Q: Which surface of the target does this 75-residue minibinder cover? The target is a nuclease family protein from Alphaproteobacteria.

Target sequence: MTFLFIFFAAQLSCSPSVTDGDTIRCGEERIRLLGIDAPEMGGKCRPGRVCVAGDPKASKANLVRLMKVGPYKIERVGTDRYGRTLALVTAGGVDVGCAQLKAGQAVYVAKWDKGGRVRKACGL

Starting binder: MKRLSPEERRELLARARRRLERARAGGDAEEFYRDARRIDPRVKPALPAVLARTHGEGQAITPEEFYEALIEILR

A: It covers the strands around Glu29 and from Arg76 to Leu86, the turn carrying Arg81 and Tyr82, and nearby arginine-rich loops. Every structure and binding outcome discussed here is computed, not measured.

Q: The starting binder is our baseline. Does Gly58Asp, in a binder loop, weaken or strengthen its grip?

A: Neither; the predicted grip is essentially unchanged. Glycine only grazes the target's Leu86 and Trp112. Aspartate packs on Trp112 and forms salt bridges with target Arg32, Arg49 and Arg84. However, it sits near the like-charged target Asp80, and binder His55 and Gln59 lose contacts, which may cancel the gain. Gly58 stays.

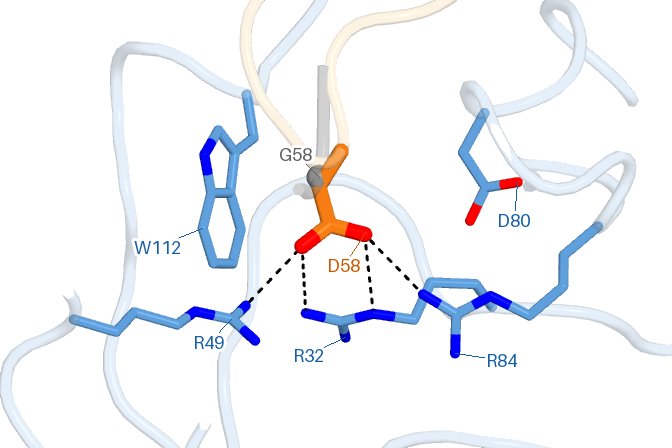
Gly58Asp near target Arg32, Arg49, Asp80, Arg84 and Trp112, with the old side chain gray, the new one orange and target residues blue. Only one of the repeated predictions is pictured each time, with dashes for its possible hydrogen bonds; the text follows the consensus of the predictions, so the two can differ.

Q: Suppose Tyr33Gln goes into the binder's second helix. Is that an upgrade?

A: No, a predicted downgrade. Tyrosine packs on target Arg76 and Gly78 and hydrogen-bonds to the Gly78 backbone. Glutamine merely brushes Thr79, and the binder shifts, breaking the salt bridge from its Glu57 to target Arg49. The long, flat tyrosine probably helps seat the helix, and it stays.

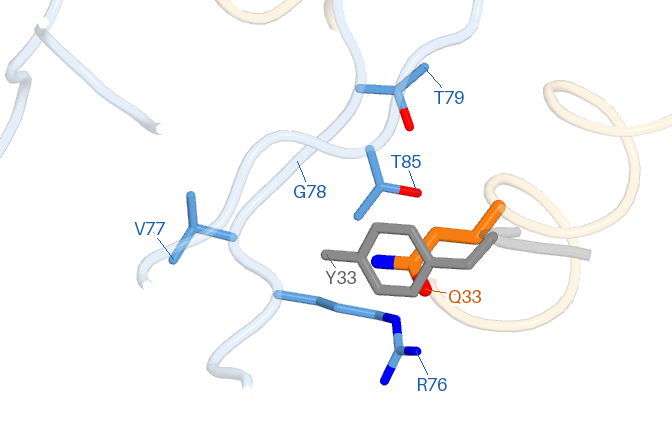
Tyr33Gln beside target Arg76, Gly78 and Thr79.

Q: Does Glu57Lys, in the binder loop, leave binding intact?

A: No, it severely impairs predicted binding, and no reliable complex emerges. Glutamate packs on target Arg46 and pairs with Arg49 and Arg84. Lysine would bring positive charge into that positive patch, so repulsion is a likely cause.

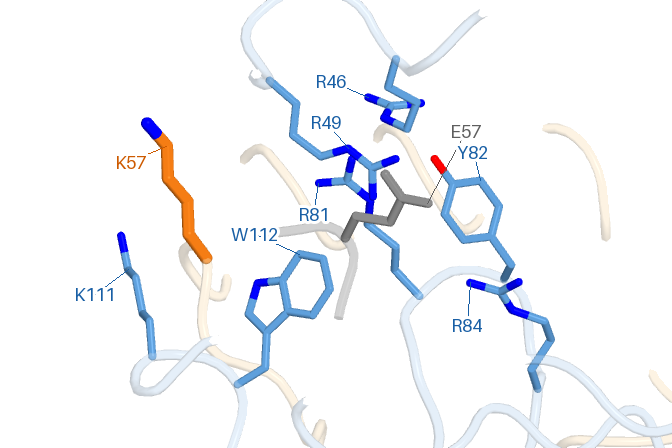
Glu57Lys laid onto the earlier pose, near target Arg46, Arg49 and Arg84.

Q: Is Ala36Glu, in the second helix, deleterious?

A: No, it is predicted to be neutral. Alanine packs on target Thr79, whereas glutamate only skims Gly83. Elsewhere, binder Glu57 and Ala60 gain contacts while Pro48 and Ile61 lose some, apparently an even trade. The baseline stands.

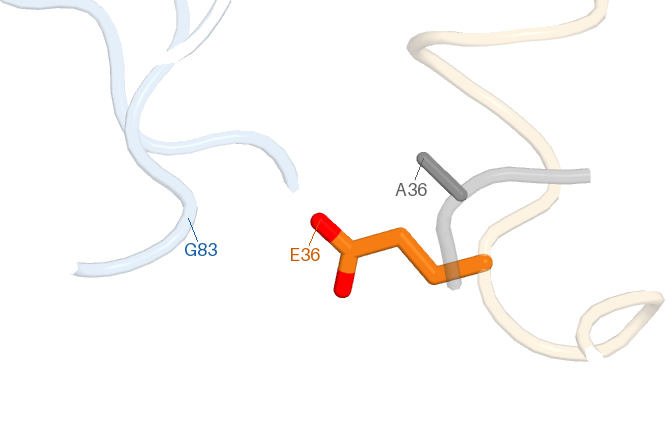
Ala36Glu near target Gly83, with the old binder laid onto the new pose.

Q: Does Phe32Tyr, in the same helix, impair binding?

A: No, it improves predicted binding. The ring still packs on target Thr79, and the added hydroxyl allows a hydrogen bond to it. Threonine offers both a methyl and a hydroxyl, so tyrosine plausibly suits it better, although binder Ile61 stops packing there. This design becomes the baseline.

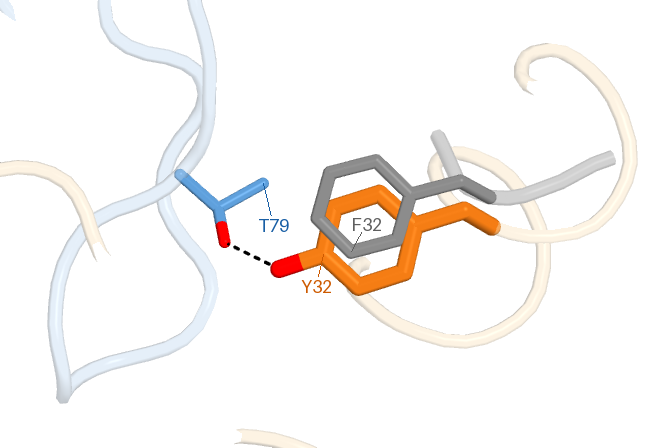
Phe32Tyr beside target Thr79.

Q: Is Arg37His, further along that helix, predicted to strengthen or weaken binding?

A: Predicted to strengthen it. Arginine packs on target Glu28 and Glu29. Histidine packs on Glu29, Arg30, Arg84 and Thr85, and hydrogen-bonds to the backbones of Arg30 and Gly83. A compact, mostly uncharged ring probably fits between these arginines more easily. His37 joins the baseline.

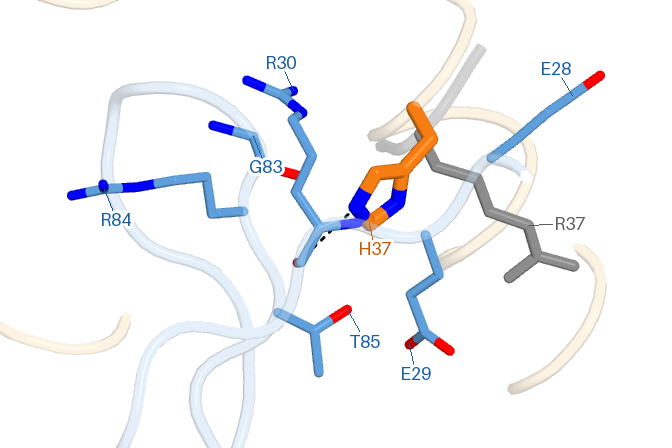
Arg37His among target Glu29, Arg30, Gly83, Arg84 and Thr85.

Q: Do Tyr32Leu, Tyr33Phe and Ile61Leu together loosen or tighten the grip?

A: They loosen the predicted grip greatly, leaving no dependable pose. The design removes the hydroxyls that bond to target Thr79 and Gly78. It also reshapes loop residue 61, whose backbone pairs with that of Thr79. No single substitution can be blamed, and none is kept.

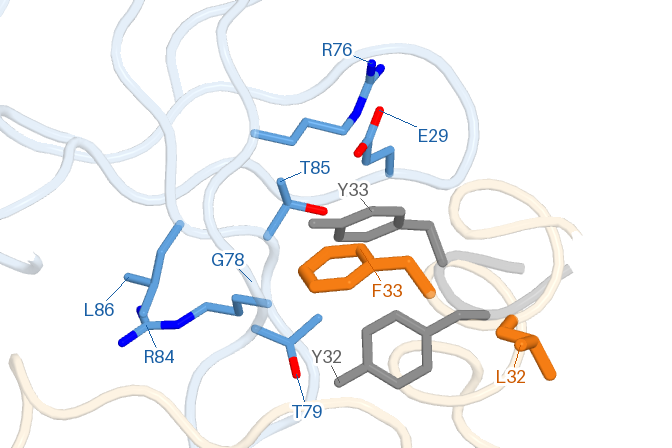
Tyr33Phe and Tyr32Leu laid onto the earlier pose, near target Arg76, Gly78 and Thr79.

Q: Would Pro48Tyr, in the binder's third helix, be an upgrade?

A: No, more of a wash in the predictions. Proline packs on target Tyr82, while tyrosine lies against Arg81 and Gly83. Binder Glu57 gains contact with target Trp112, but His37, Leu51 and Glu57 itself lose some packing. The baseline keeps proline.

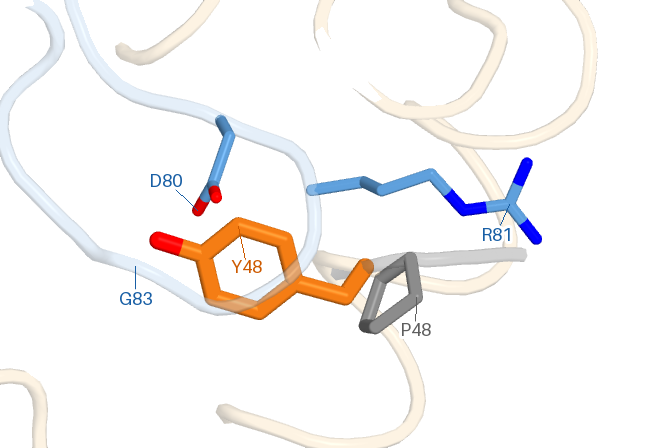
Pro48Tyr near target Arg81 and Gly83, with the old binder laid onto the new pose.

Q: Does binding survive Arg38Gly, just after the second helix?

A: No, predicted binding is badly impaired, with no convincing placement of the binder. Glycine removes the salt bridge to target Glu28 and makes the loop more flexible; either could matter. Arg38 stays.

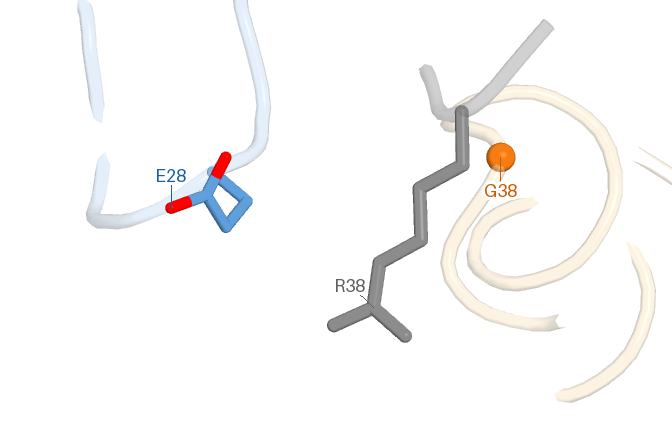
Arg38Gly beside target Glu28.

Q: Is the combination of Tyr33His, Lys44His and Ala52Val deleterious?

A: Yes, strongly so, as the prediction finds no settled complex. Histidine is shorter than the tyrosine that reaches target Gly78. In the third helix, Lys44 sits near the like-charged target Arg30, and Ala52 hardly meets Arg81. Losing Tyr33 is a reasonable suspect, but this design cannot isolate it and is dropped.

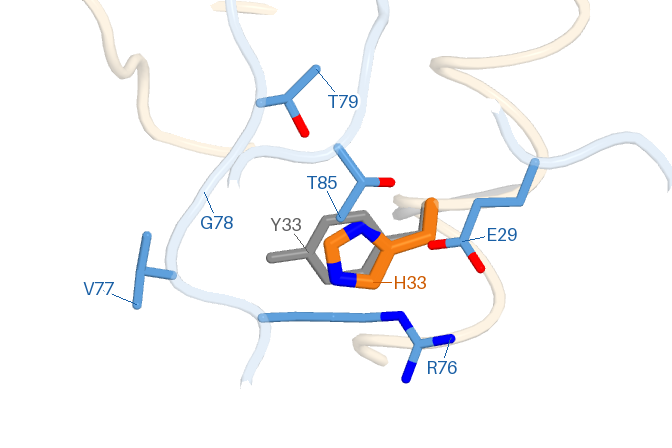
Tyr33His near target Arg76, Gly78, Thr79 and Thr85.

Q: Does Tyr33Ile alone impair binding?

A: Yes, predicted binding falls sharply, and the pose becomes uncertain. In this baseline, tyrosine covers target Arg76, Gly78, Thr79 and Thr85. Isoleucine is hydrophobic but short, branched and unable to supply the bond to Gly78. Like glutamine, it seems to lack the necessary shape and reach.

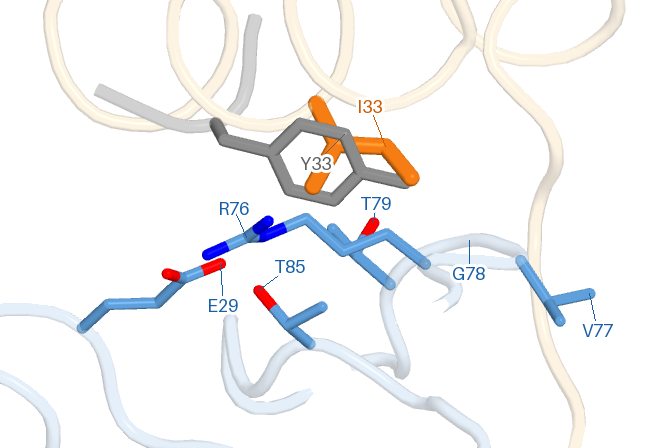
Tyr33Ile near target Arg76, Gly78, Thr79 and Thr85.

Q: Is Ala60Arg, in the binder loop, expected to strengthen or weaken binding?

A: Expected to weaken it greatly. Alanine lightly touches target Val77, Thr79, Leu86 and Lys114. Arginine hydrogen-bonds to the Val77 backbone and packs on Gly78, so the contacts do not explain the loss. Its bulk or its charge near Lys114 may be responsible. Ala60 stays.

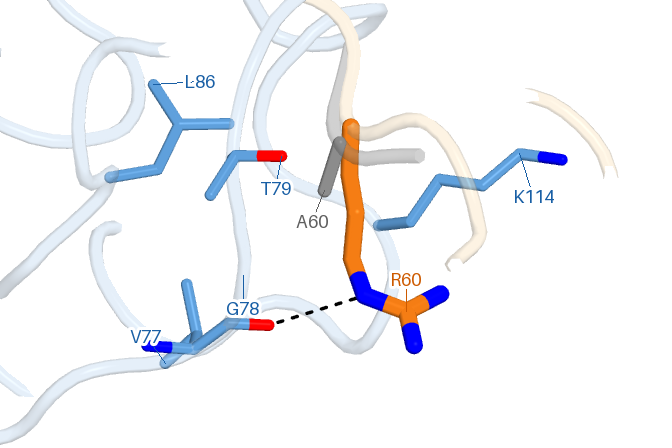
Ala60Arg near target Val77, Gly78 and Lys114.

Q: How do Pro48Tyr, His55Tyr and Ile73Ala together affect the grip?

A: They strengthen the predicted grip greatly. Tyr48 packs on target Tyr82, as proline does, and Tyr55 preserves the loop's backbone hydrogen bond to Arg81. Position 73, in the fourth helix, has no lasting target contact either way. Binder Glu57 now packs on and hydrogen-bonds to Tyr82, and His37 reaches Glu28, though some packing on Thr79 and Thr85 goes.

Pro48Tyr alone is neutral, so the gain seems to need at least one of the other substitutions. All three enter the baseline.

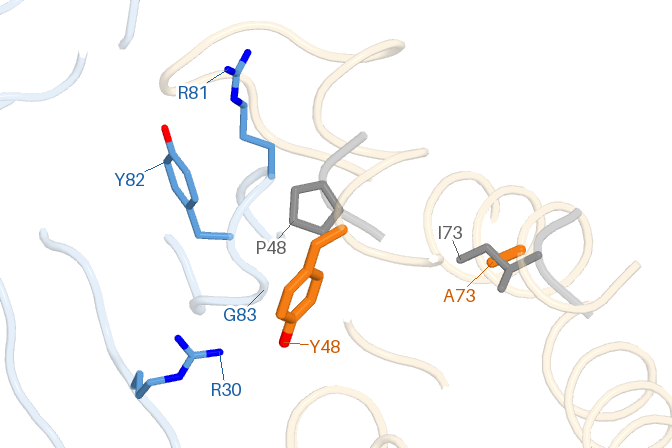
Pro48Tyr and Ile73Ala, with target Arg81 and Tyr82 drawn and the old binder laid onto the new pose.

Q: Suppose Ile61Gln comes next. Is that an upgrade?

A: No, a large predicted downgrade, without a trustworthy pose. Isoleucine packs on target Thr79, Asp80 and Arg81 while its backbone bonds to that of Thr79. Glutamine has the same backbone groups, which suggests that the branched, nonpolar side chain helps hold them in place. Ile61 stays.

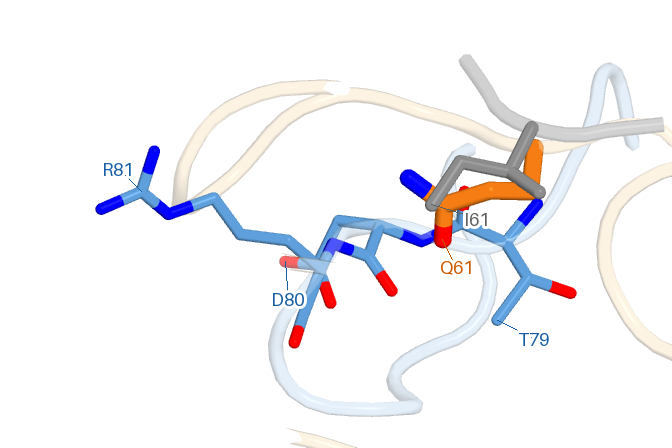
Ile61Gln laid onto the earlier pose, near target Thr79, Asp80 and Arg81.

Q: Does Tyr32Arg leave binding intact?

A: No, it greatly impairs predicted binding. The hydrogen bond to target Thr79 disappears, and arginine finds no stable partner. Binder Tyr33, Tyr48 and Ile61 also lose packing, and a new salt bridge from binder Glu30 to target Arg76 does not compensate. Since phenylalanine also supports the complex, a ring seems valuable here. Tyr32 stays.

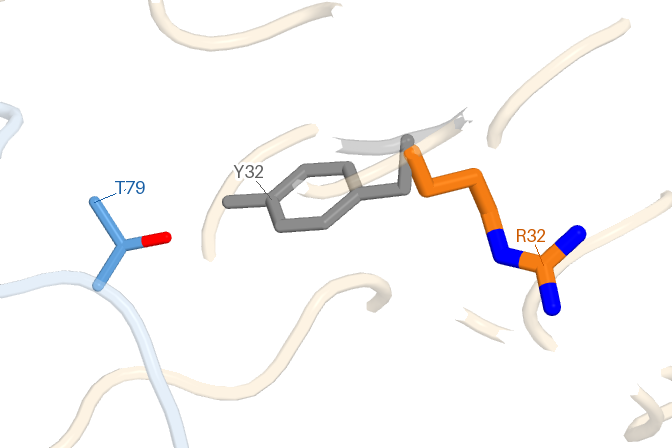
Tyr32Arg near target Thr79.

Q: Are His37Arg, Gly58Asp and Ala60Pro deleterious together?

A: Yes, very much so in the predictions. Arg37 gains a salt bridge to target Glu29, but gives up histidine's bonds to the Arg30 and Gly83 backbones and approaches the positive Arg76. Asp58 again pairs with the target's arginines, and Pro60 extends alanine's packing on Lys114 to Val77 and Leu86. Meanwhile binder Arg38, Tyr48 and Glu57 lose contacts. The blame cannot be divided from this design, and the baseline stands.

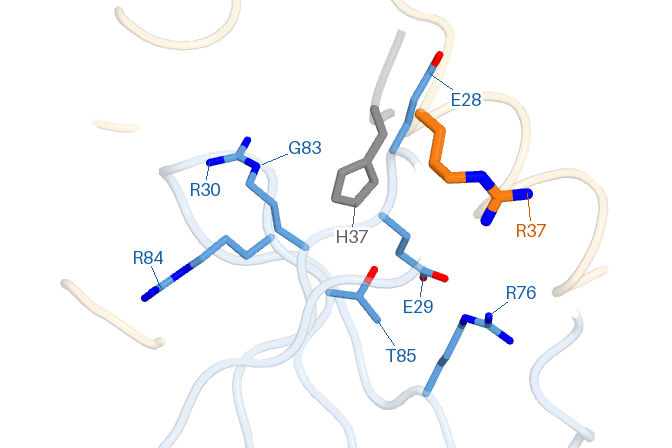
His37Arg near target Glu29, Arg30, Arg76 and Gly83.

Q: Does Glu57Ile impair binding?

A: Yes, predicted binding drops steeply, with no well-defined complex. By now glutamate packs on target Arg49, Tyr82 and Trp112, forms a salt bridge with Arg81, hydrogen-bonds to Tyr82, and bonds through its backbone to Trp112. Isoleucine offers neither the charge nor the side-chain hydrogen bond. Taken with lysine, this suggests the site needs an acid, beyond simply avoiding positive charge.

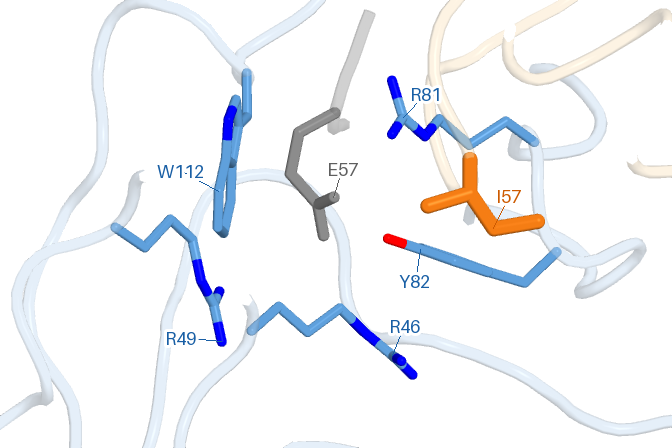
Glu57Ile laid onto the earlier pose, near target Arg49, Arg81, Tyr82 and Trp112.

Q: Are His37Arg, Gly56Phe and Gly58Asp together predicted to strengthen or weaken binding?

A: Predicted to weaken it greatly, with no credible docking. The design removes histidine's bonds to the target backbone and replaces both glycines flanking binder Glu57, which only brush target Arg81, Leu86 and Trp112. Larger residues might distort that loop, but the effects cannot be separated. None is kept.

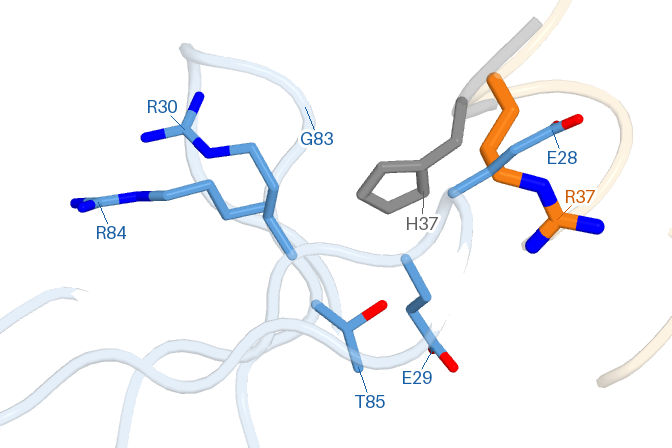
His37Arg near target Glu29, Arg30, Gly83 and Arg84.

Q: Does Gly58Asp alone weaken or strengthen the grip of the current baseline?

A: It weakens the predicted grip greatly, despite being neutral in the starting binder. Aspartate makes the same salt bridges to target Arg32, Arg49 and Arg84, again near Asp80. Now, however, binder Glu57 loses its packing on Arg49 and its backbone bond to Trp112, and Tyr48 leaves Tyr82. The substitution seems to disturb an arrangement the starting binder lacks, and may also contribute to the losses in both combinations containing it.

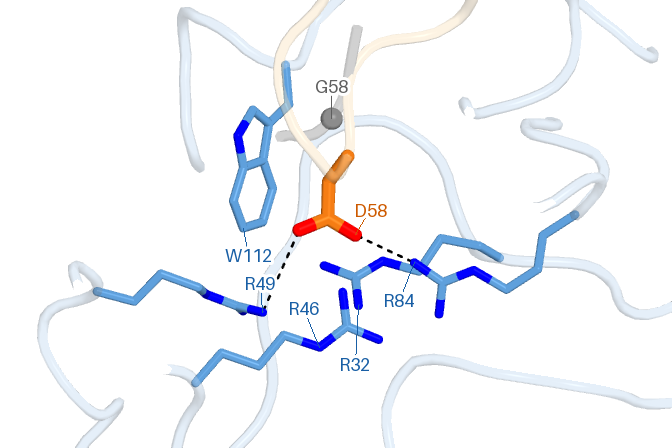
Gly58Asp near target Arg32, Arg49, Arg84 and Trp112.

Q: Which design is best overall?

A: The one carrying Phe32Tyr, Arg37His, Pro48Tyr, His55Tyr and Ile73Ala. It is predicted to bind far better than the starting binder, with a confidently modelled interface.

Its sequence: MKRLSPEERRELLARARRRLERARAGGDAEEYYRDAHRIDPRVKPALYAVLARTYGEGQAITPEEFYEALIEALR

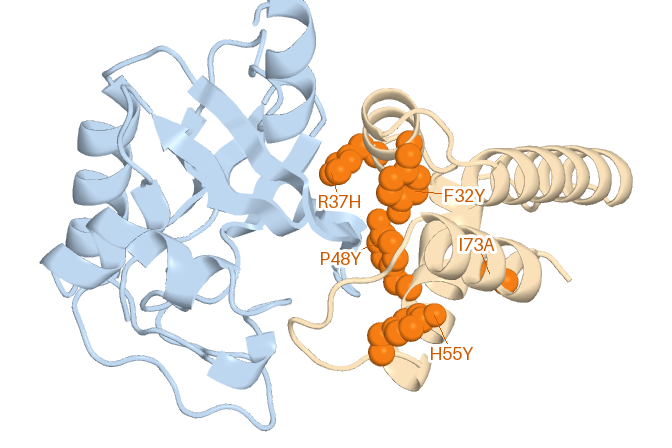
The whole final complex, with the target pale blue, the binder pale orange and side chains that differ from the start as orange spheres.

Q: What does this target want from a binder?

A: The predictions favor tyrosines at binder positions 32 and 33, bonding to target Thr79 and the Gly78 backbone. They favor histidine at 37 to reach the Arg30 and Gly83 backbones, and arginine at 38 to pair with Glu28. In the binder loop, they favor glutamate at 57 among target Arg49, Arg81, Tyr82 and Trp112, small residues at 58 and 60, and nonpolar isoleucine at 61 against Thr79. Binder Tyr48, Leu51, Tyr55 and Phe66 add contacts around the target's Thr79 to Tyr82 turn, though their individual worth is unresolved.

The predictions argue against losing the rings at 32 and 33, removing the charge at 38 or 57, and putting arginine at 60. They also discourage adding salt bridges at the expense of neighboring contacts, since a substitution tolerated in one design can be costly in another.